Designing a minibinder against N utilization substance protein B

An arginine stands out at the binding site on N utilization substance protein B from Lihuaxuella thermophila, meeting both nonpolar and acidic side chains of the starting 90-residue minibinder. Other arginines lie along the same target helix, beside a largely hydrophobic surface, and the binder covers this site with its first and third helices.

Target sequence: MMSRRTARETAIQTLYQMEFHPEDNDAVIRERGAGLKGPDHTFFLQLVEGVKNHTALIDSVIGRFLKAGWSVERLSSVDRAILRLSVSCSL

Starting binder: MESKLIKIALLFLDFLDDPEANTKEKGKKVVEEAMEILKEEDDDDDDDLIDILDYILSLVRILAALSPDKPNEGFAIIFDGFAKYRKLAQ

Predicted complex (target, then binder):
């Protein structure tokens, strides 16, 4: 992968934007990914689709590791996007 | 604020990609780089450094638990480094 950090950054931004456009997830993914080429685009898709397809499992994992009194729903949208990508990458 | 958190998260994910990641030197470097990001002068408006450090510690805890193939040495250094900064910030 020529720039794995760029693909991950784009994925976080995409996951964040998807929360504000839940009916248009595929459109958001296409728009954000349009500027990525070759292996970066492939990696970006793997990241975003991995979170999208396994969100309930990922959120369940996140919830188990948060401090008492904290939940996934209590996180800001940015924090949630970061954690979802991070957990998905580690599974 | 969000920009700093994204940069720090990306730093941790790069650490996970590094096959040499679980050394004391790499762990110390991650903490140093993250603290430089937190000290960036483009804002001083974050009134809750404790909440940021708690978030970072939660992220490190999650990533360490989900990376059982790696020795814990680098993650232990990272966790201890941020815990020390959190204690000093109280």

All structures and outcomes here come from computation, not from experiment. Each trial mutates the best design so far and is compared with it. Residues belong to the binder unless identified as the target's.

1. Do alanine 9 to phenylalanine, leucine 13 to methionine, leucine 53 to arginine and tyrosine 55 to asparagine strengthen the binder's hold? No, predicted binding gets weaker. Originally, Leu13 rests against target Arg8 and Ser86, and Tyr55 against target Asp79 and Leu83. Ala9 grazes target Ile82, while Leu53 has no stable contact. The variant cannot be placed reliably, so the cause is unclear, and the starting design stays.

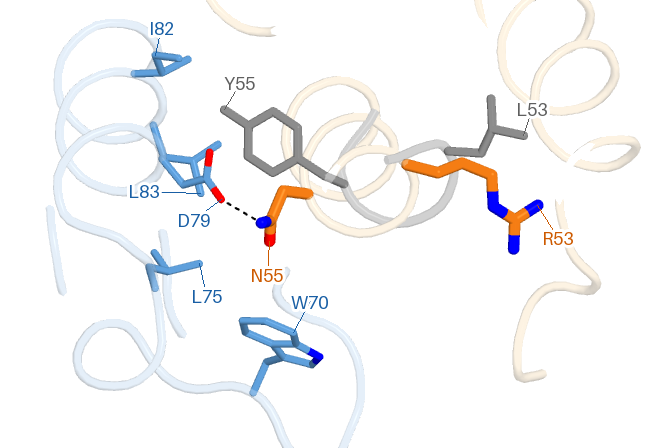
Tyrosine 55 to asparagine and leucine 53 to arginine, with old side chains gray, new ones orange and target residues, including Asp79 and Leu83, blue. Only one of the repeated predictions is pictured each time, with dashes for its possible hydrogen bonds; the text goes by what most predictions agree on, which may be fewer bonds.

2. What outcome is expected from leucine 13 to tyrosine, aspartate 17 to lysine and leucine 59 to lysine? Binding is likely to be greatly impaired. Asp17 forms salt bridges with target Arg4 and Arg8, and Leu59 lies against target Leu83. No dependable pose emerges, but the lysines plausibly bring repulsion to the arginines and charge to a hydrophobic contact.

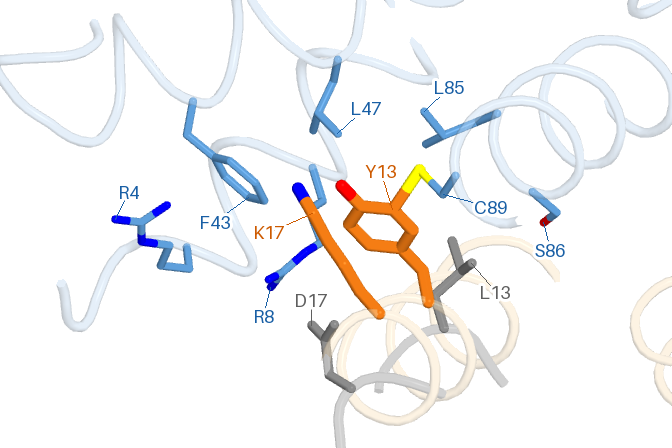
Leucine 13 to tyrosine and aspartate 17 to lysine, near target Arg4, Arg8 and Ser86.

3. With isoleucine 6 to glycine, leucine 16 to proline, leucine 59 to asparagine and isoleucine 62 to valine, would binding suffer? Yes, it is predicted to suffer. Ile6 nestles among target Ile12, Val78 and Ile82, while Leu59 and Ile62 meet target Leu83 and Phe65, respectively. The new arrangement is uncertain, but hydrophobic contact is probably lost, and glycine and proline may destabilize helix 1.

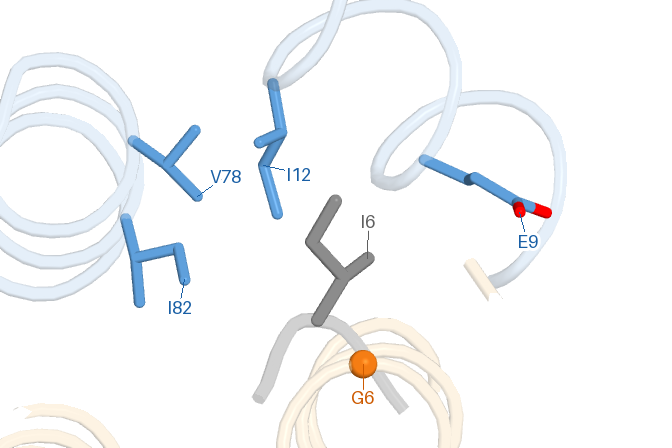
Isoleucine 6 to glycine, overlaid on the earlier pose beside target Ile12, Val78 and Ile82.

4. Is it true that leucine 13 to methionine, leucine 63 to arginine and leucine 66 to alanine make a weaker binder? True, modelled binding weakens. On helix 3, Leu63 touches target Ser86, and Leu66 covers target Val61, Val87 and Ser90. Adding charge and removing bulk may spoil this fit, though no trustworthy pose shows it.

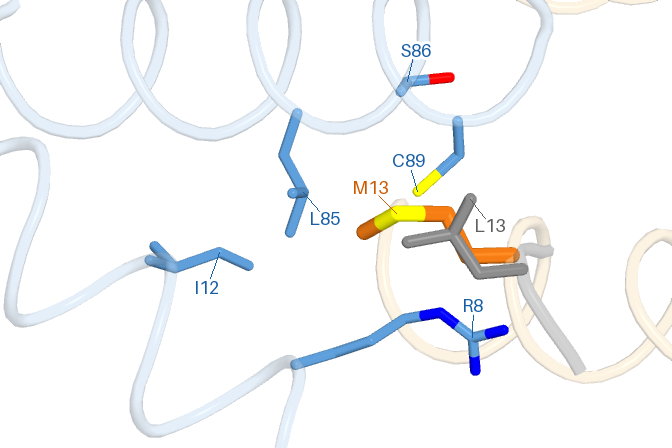
Leucine 13 to methionine, near target Arg8, Leu85 and Ser86.

5. Does the variant with leucine 5 to isoleucine and aspartate 54 to tryptophan show enhanced affinity? No, predicted affinity is diminished. Leu5 only brushes target Asp79 and Ile82, whereas Asp54 makes a salt bridge with target Lys67. Tryptophan cannot supply that charge, which may explain the loss, although its placement is uncertain.

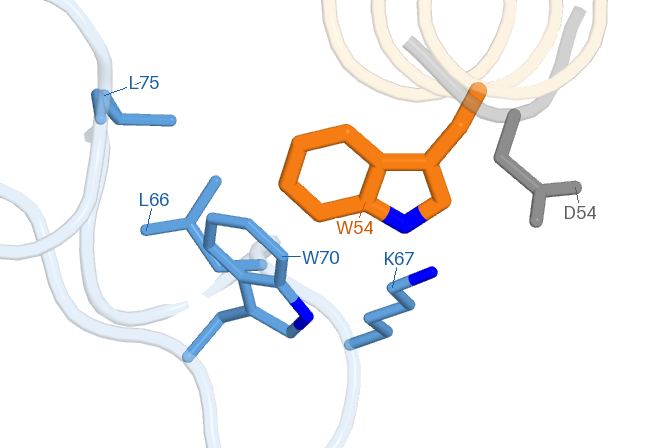
Aspartate 54 to tryptophan, near target Lys67 and Trp70.

6. What's the likely effect of leucine 11 to isoleucine? A gain in binding is predicted, and Ile11 is carried forward. Old and new side chains alike just skim target Arg5 from helix 1, so the contacts do not explain the gain.

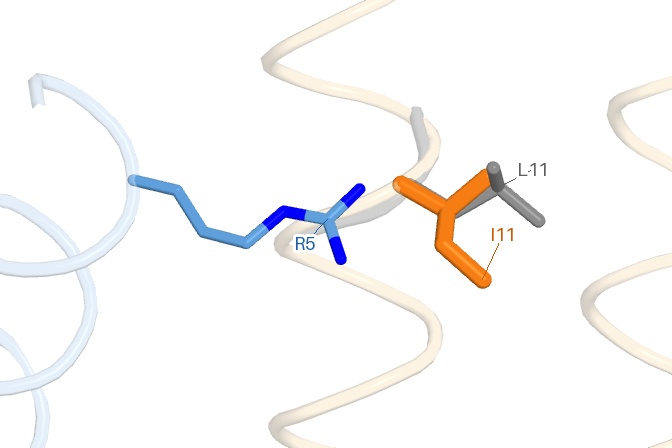
Leucine 11 to isoleucine, beside target Arg5.

7. Do isoleucine 6 to valine and glutamate 33 to arginine strengthen the binder's hold? No, computed binding gets much weaker. Ile6 fits against target Ile12 and Ile82, which the shorter valine may reach less well. Glu33, on helix 2, has no lasting target contact, but reversing its charge could matter too. The variant's position is unresolved.

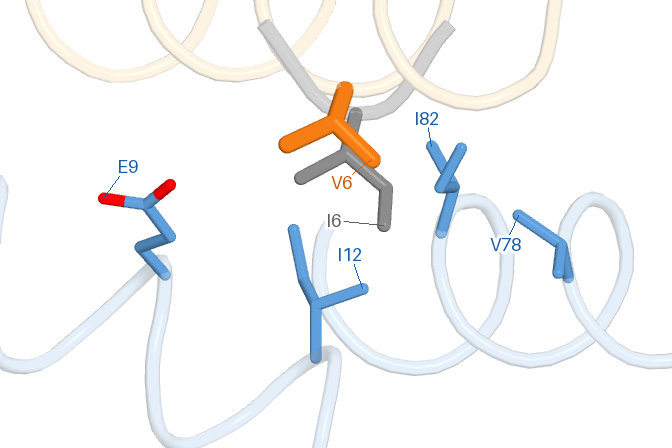
Isoleucine 6 to valine, near target Ile12 and Ile82.

8. What outcome is expected from glutamate 2 to valine, leucine 5 to phenylalanine, aspartate 14 to tryptophan and tyrosine 55 to tryptophan? Binding is likely to be severely impaired. Asp14 pairs with target Arg5 and Arg8, Glu2 touches target Val78, and Leu5 and Tyr55 lie by target Asp79. Lost salt bridges and crowding by larger rings are plausible causes, with no reliable structure to confirm either.

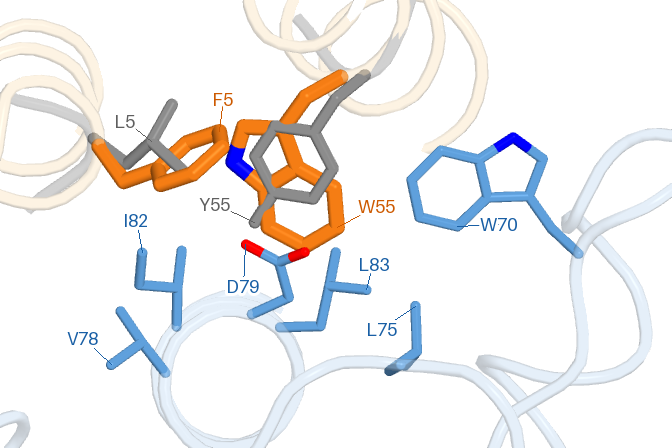
Tyrosine 55 to tryptophan and leucine 5 to phenylalanine, overlaid on the earlier pose near target Asp79, Ile82 and Leu83.

9. With isoleucine 6 to leucine, tyrosine 55 to asparagine, serine 58 to valine and leucine 66 to arginine, would binding suffer? No, predicted binding actually improves, and all four are kept. Leu6 preserves the packing against target Ile12 and Ile82, and Asn55 hydrogen-bonds to target Asp79, where tyrosine simply rested. Unlike the unengaged serine, Val58 reaches target Phe65, Leu66 and Leu83, a hydrophobic patch suited to it. Arg66 retains target Ser90 but gives up target Val61 and Val87. Elsewhere, Met1 gains packing while Glu2 and Leu13 lose some. No single mutation can take the credit.

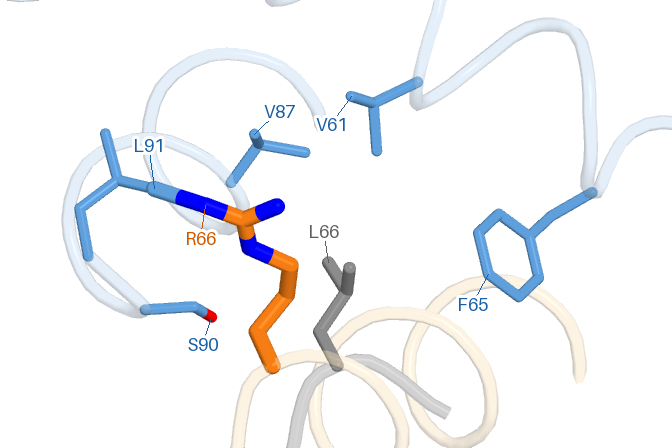
Leucine 66 to arginine, near target Val61, Val87 and Ser90.

10. Is it true that glutamate 33 to threonine makes a weaker binder? True, it is computed to be weaker. Neither side chain engages the target steadily, yet Met1 loses contact with target Ile12 and Gln13, and Leu10 with target Arg5. This suggests an indirect effect on how helix 1 sits, and Glu33 stays.

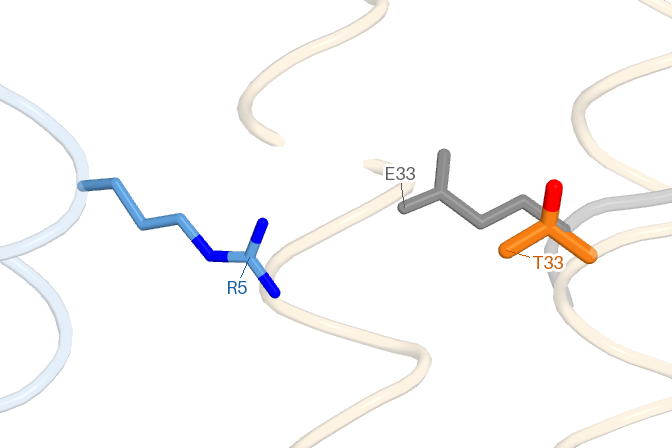
Glutamate 33 to threonine, with target Arg5.

11. Do leucine 5 to alanine, aspartate 17 to glutamate, leucine 59 to glutamate and arginine 61 to threonine enhance affinity? No, expected affinity is sharply diminished. Leu5 now leans on target Asp79 and Ile82, Leu59 meets target Leu83, and Arg61 hydrogen-bonds to the backbone of target Phe65. Though the new pose is doubtful, these contacts probably suffer, and the longer Glu17 may fit target Arg4 and Arg8 less well.

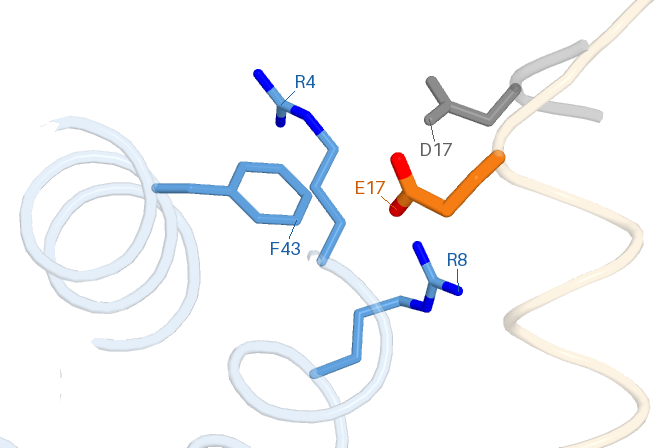
Aspartate 17 to glutamate, near target Arg4 and Arg8.

12. What's the likely effect of leucine 5 to histidine, leucine 13 to glutamate and arginine 66 to glutamate? A large loss in binding is predicted. Leu5 adjoins target Asp79 and Ile82, Leu13 target Arg8 and Cys89, and Arg66 target Ser90. No convincing complex results. Despite the nearby arginine, position 13 may need nonpolar packing more than an opposite charge.

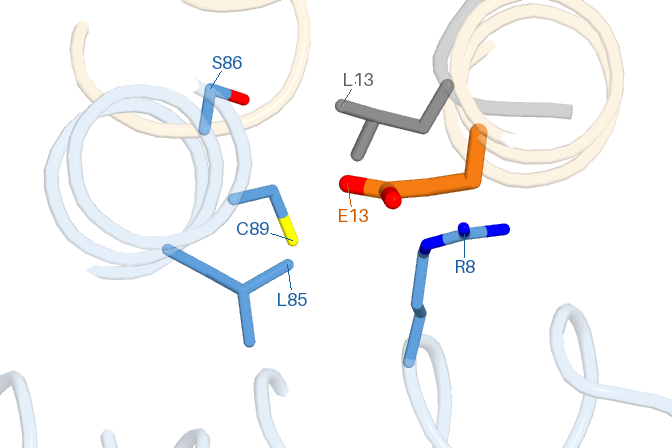
Leucine 13 to glutamate, overlaid on the earlier pose near target Arg8 and Cys89.

13. Do glutamate 2 to aspartate, leucine 6 to lysine, aspartate 14 to glutamate and leucine 59 to lysine strengthen the binder's hold? No, modelled binding gets far weaker. Leu6 and Leu59 cover hydrophobic target residues Ile12, Ile82 and Leu83, where burying lysines is probably costly. Lengthening Asp14 could also disturb its salt bridges to target Arg5 and Arg8. The variant's own contacts cannot be established.

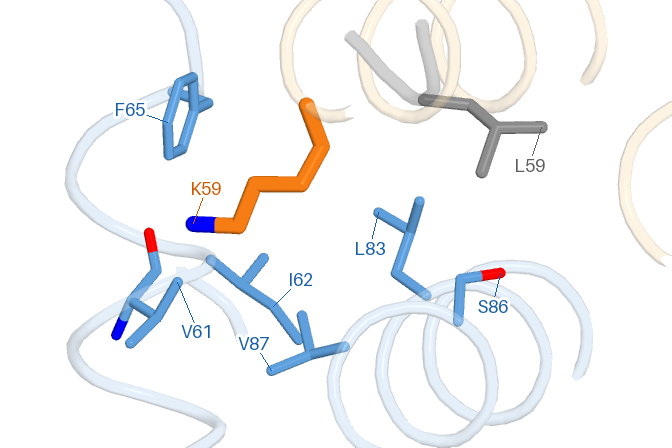
Leucine 59 to lysine, overlaid on the earlier pose near target Phe65 and Leu83.

14. What outcome is expected from leucine 13 to phenylalanine and asparagine 72 to lysine? Predicted binding is improved, and both are carried forward. Phe13 stays against target Arg8 and trades target Cys89 for Leu85 and Ser86, while position 72, on helix 4, remains unengaged. Arg66 gains a hydrogen bond to target Ser90. The broader ring may help offset losses at target Arg8, including its salt bridge with the binder's Asp14.

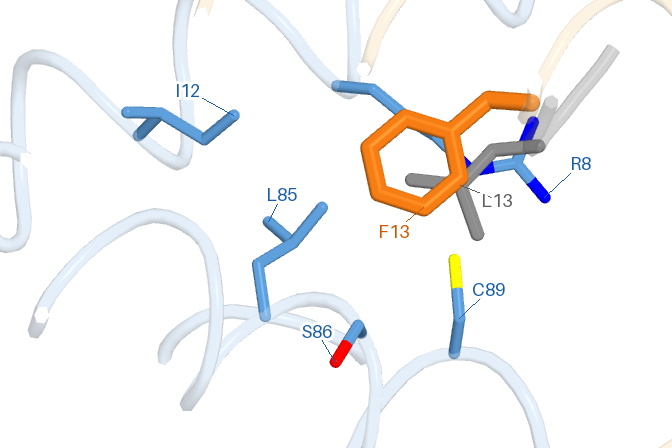
Leucine 13 to phenylalanine, near target Arg8, Leu85 and Ser86.

15. With aspartate 45 to serine, would binding suffer? No, it is expected to hold about steady. This loop position has no persistent target contact with either side chain, and the best design so far keeps Asp45.

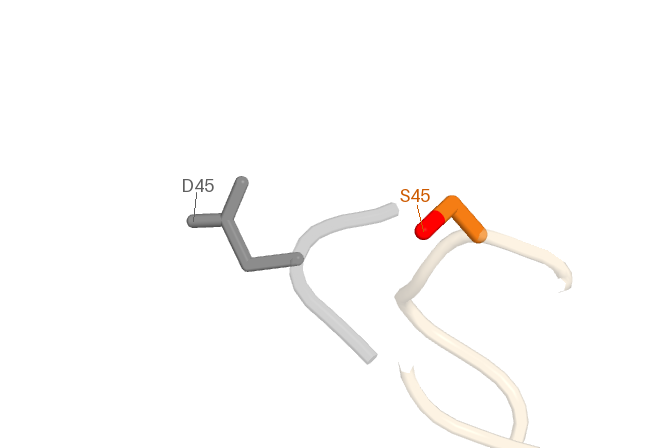
Aspartate 45 to serine, with the old binder overlaid on the new pose and no target residue near enough to draw.

16. Is it true that alanine 9 to phenylalanine and aspartate 51 to threonine make a weaker binder? True, it is predicted to be much weaker. Where alanine hardly reaches target Ile82, Phe9 presses against target Arg8, Ile12, Ile82, Leu85 and Ser86. However, Leu6 loses target Ile82, Phe13 loses target Leu85, and Asp17 stops packing against target Arg4. Rings one helical turn apart may crowd each other, although Thr51 could matter without touching the target. Neither mutation is kept.

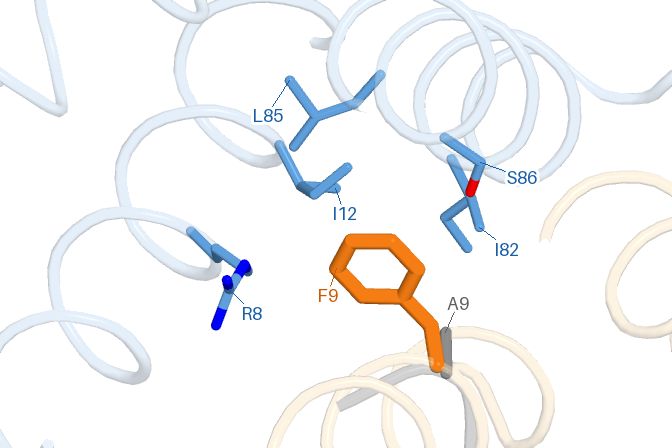
Alanine 9 to phenylalanine, among target Arg8, Ile12, Ile82, Leu85 and Ser86.

17. Do alanine 9 to phenylalanine, phenylalanine 13 to methionine and glycine 74 to leucine enhance affinity? Yes, computed affinity is enhanced, and all three are kept. Phe9 makes the same contacts as in trial 16, while Met13 touches only target Arg8, leaving target Leu85 and Ser86 to the new ring. Flexible methionine may make room, and Leu74, with no steady target contact, may stabilize helix 4. Phe9 and Met13 also appear in trial 1, so the loss there probably reflects Arg53 or other differences in the surrounding sequence.

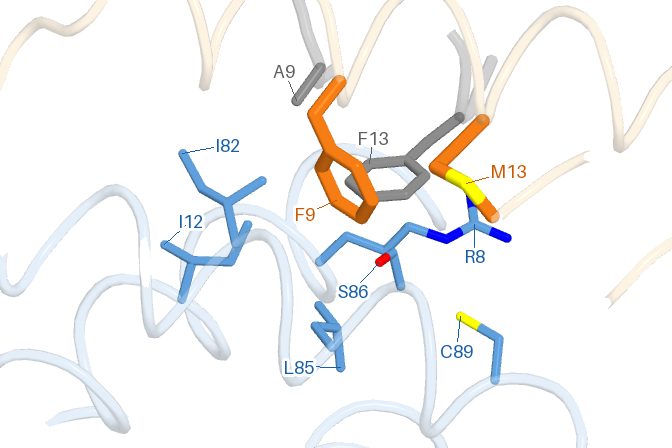
Phenylalanine 13 to methionine and alanine 9 to phenylalanine, near target Arg8, Ile82, Leu85 and Ser86.

18. What's the likely effect of leucine 10 to alanine and aspartate 14 to methionine? A large loss in binding is expected. Leu10 lies across target Arg5, Arg8 and Glu9, and Asp14 forms a salt bridge with target Arg5. Neither replacement maintains contact, and Asp17 loses its salt bridge to target Arg4. A new hydrogen bond from Ser3 to target Asp79 apparently cannot compensate.

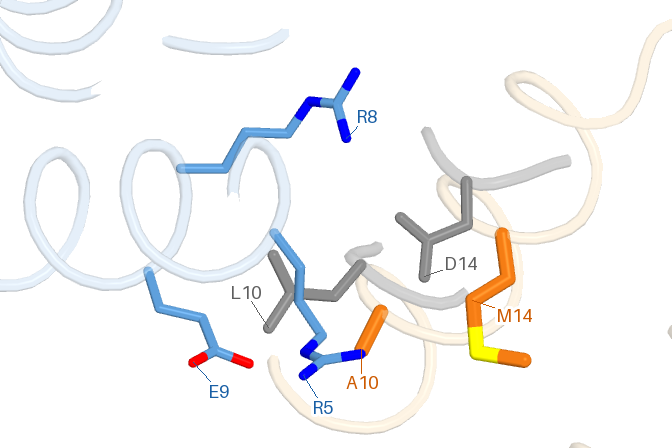
Leucine 10 to alanine and aspartate 14 to methionine, near target Arg5, Arg8 and Glu9.

The best design overall comes from trial 17 and is predicted to bind far better than the start. It differs by Leu6, Phe9, Ile11, Met13, Asn55, Val58, Arg66, Lys72 and Leu74.

Final binder: MESKLLKIFLIFMDFLDDPEANTKEKGKKVVEEAMEILKEEDDDDDDDLIDILDNILVLVRILAARSPDKPKELFAIIFDGFAKYRKLAQ

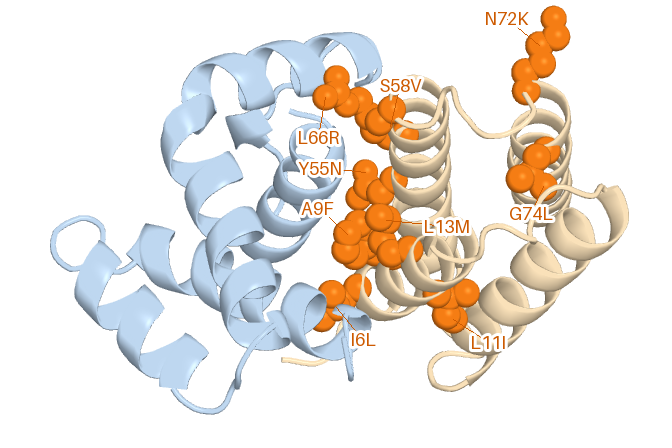
The final complex, with the target pale blue, the binder pale orange and side chains that differ from the start as orange spheres.

On helix 1, the predictions favor nonpolar side chains at positions 5, 6 and 9 to cover the patch formed by target Ile12, Ile82 and Leu85, and at 10 and 13 to flank target Arg8. Aspartates at 14 and 17 complement the target's arginines. On helix 3, they favor aliphatic residues at 58, 59 and 62 over target Phe65 and Leu83. Around these, Asp54 pairs with target Lys67, Asn55 hydrogen-bonds to target Asp79, and Arg61 and Arg66 bond to the target's backbone.

The predictions disfavor charge at 6, 13 or 59, small residues at 6 or 10, replacing the interface aspartates or Glu33, and phenylalanines at both 9 and 13. Except for Glu33, these cautions rest on combined mutations, so each position's share remains an inference.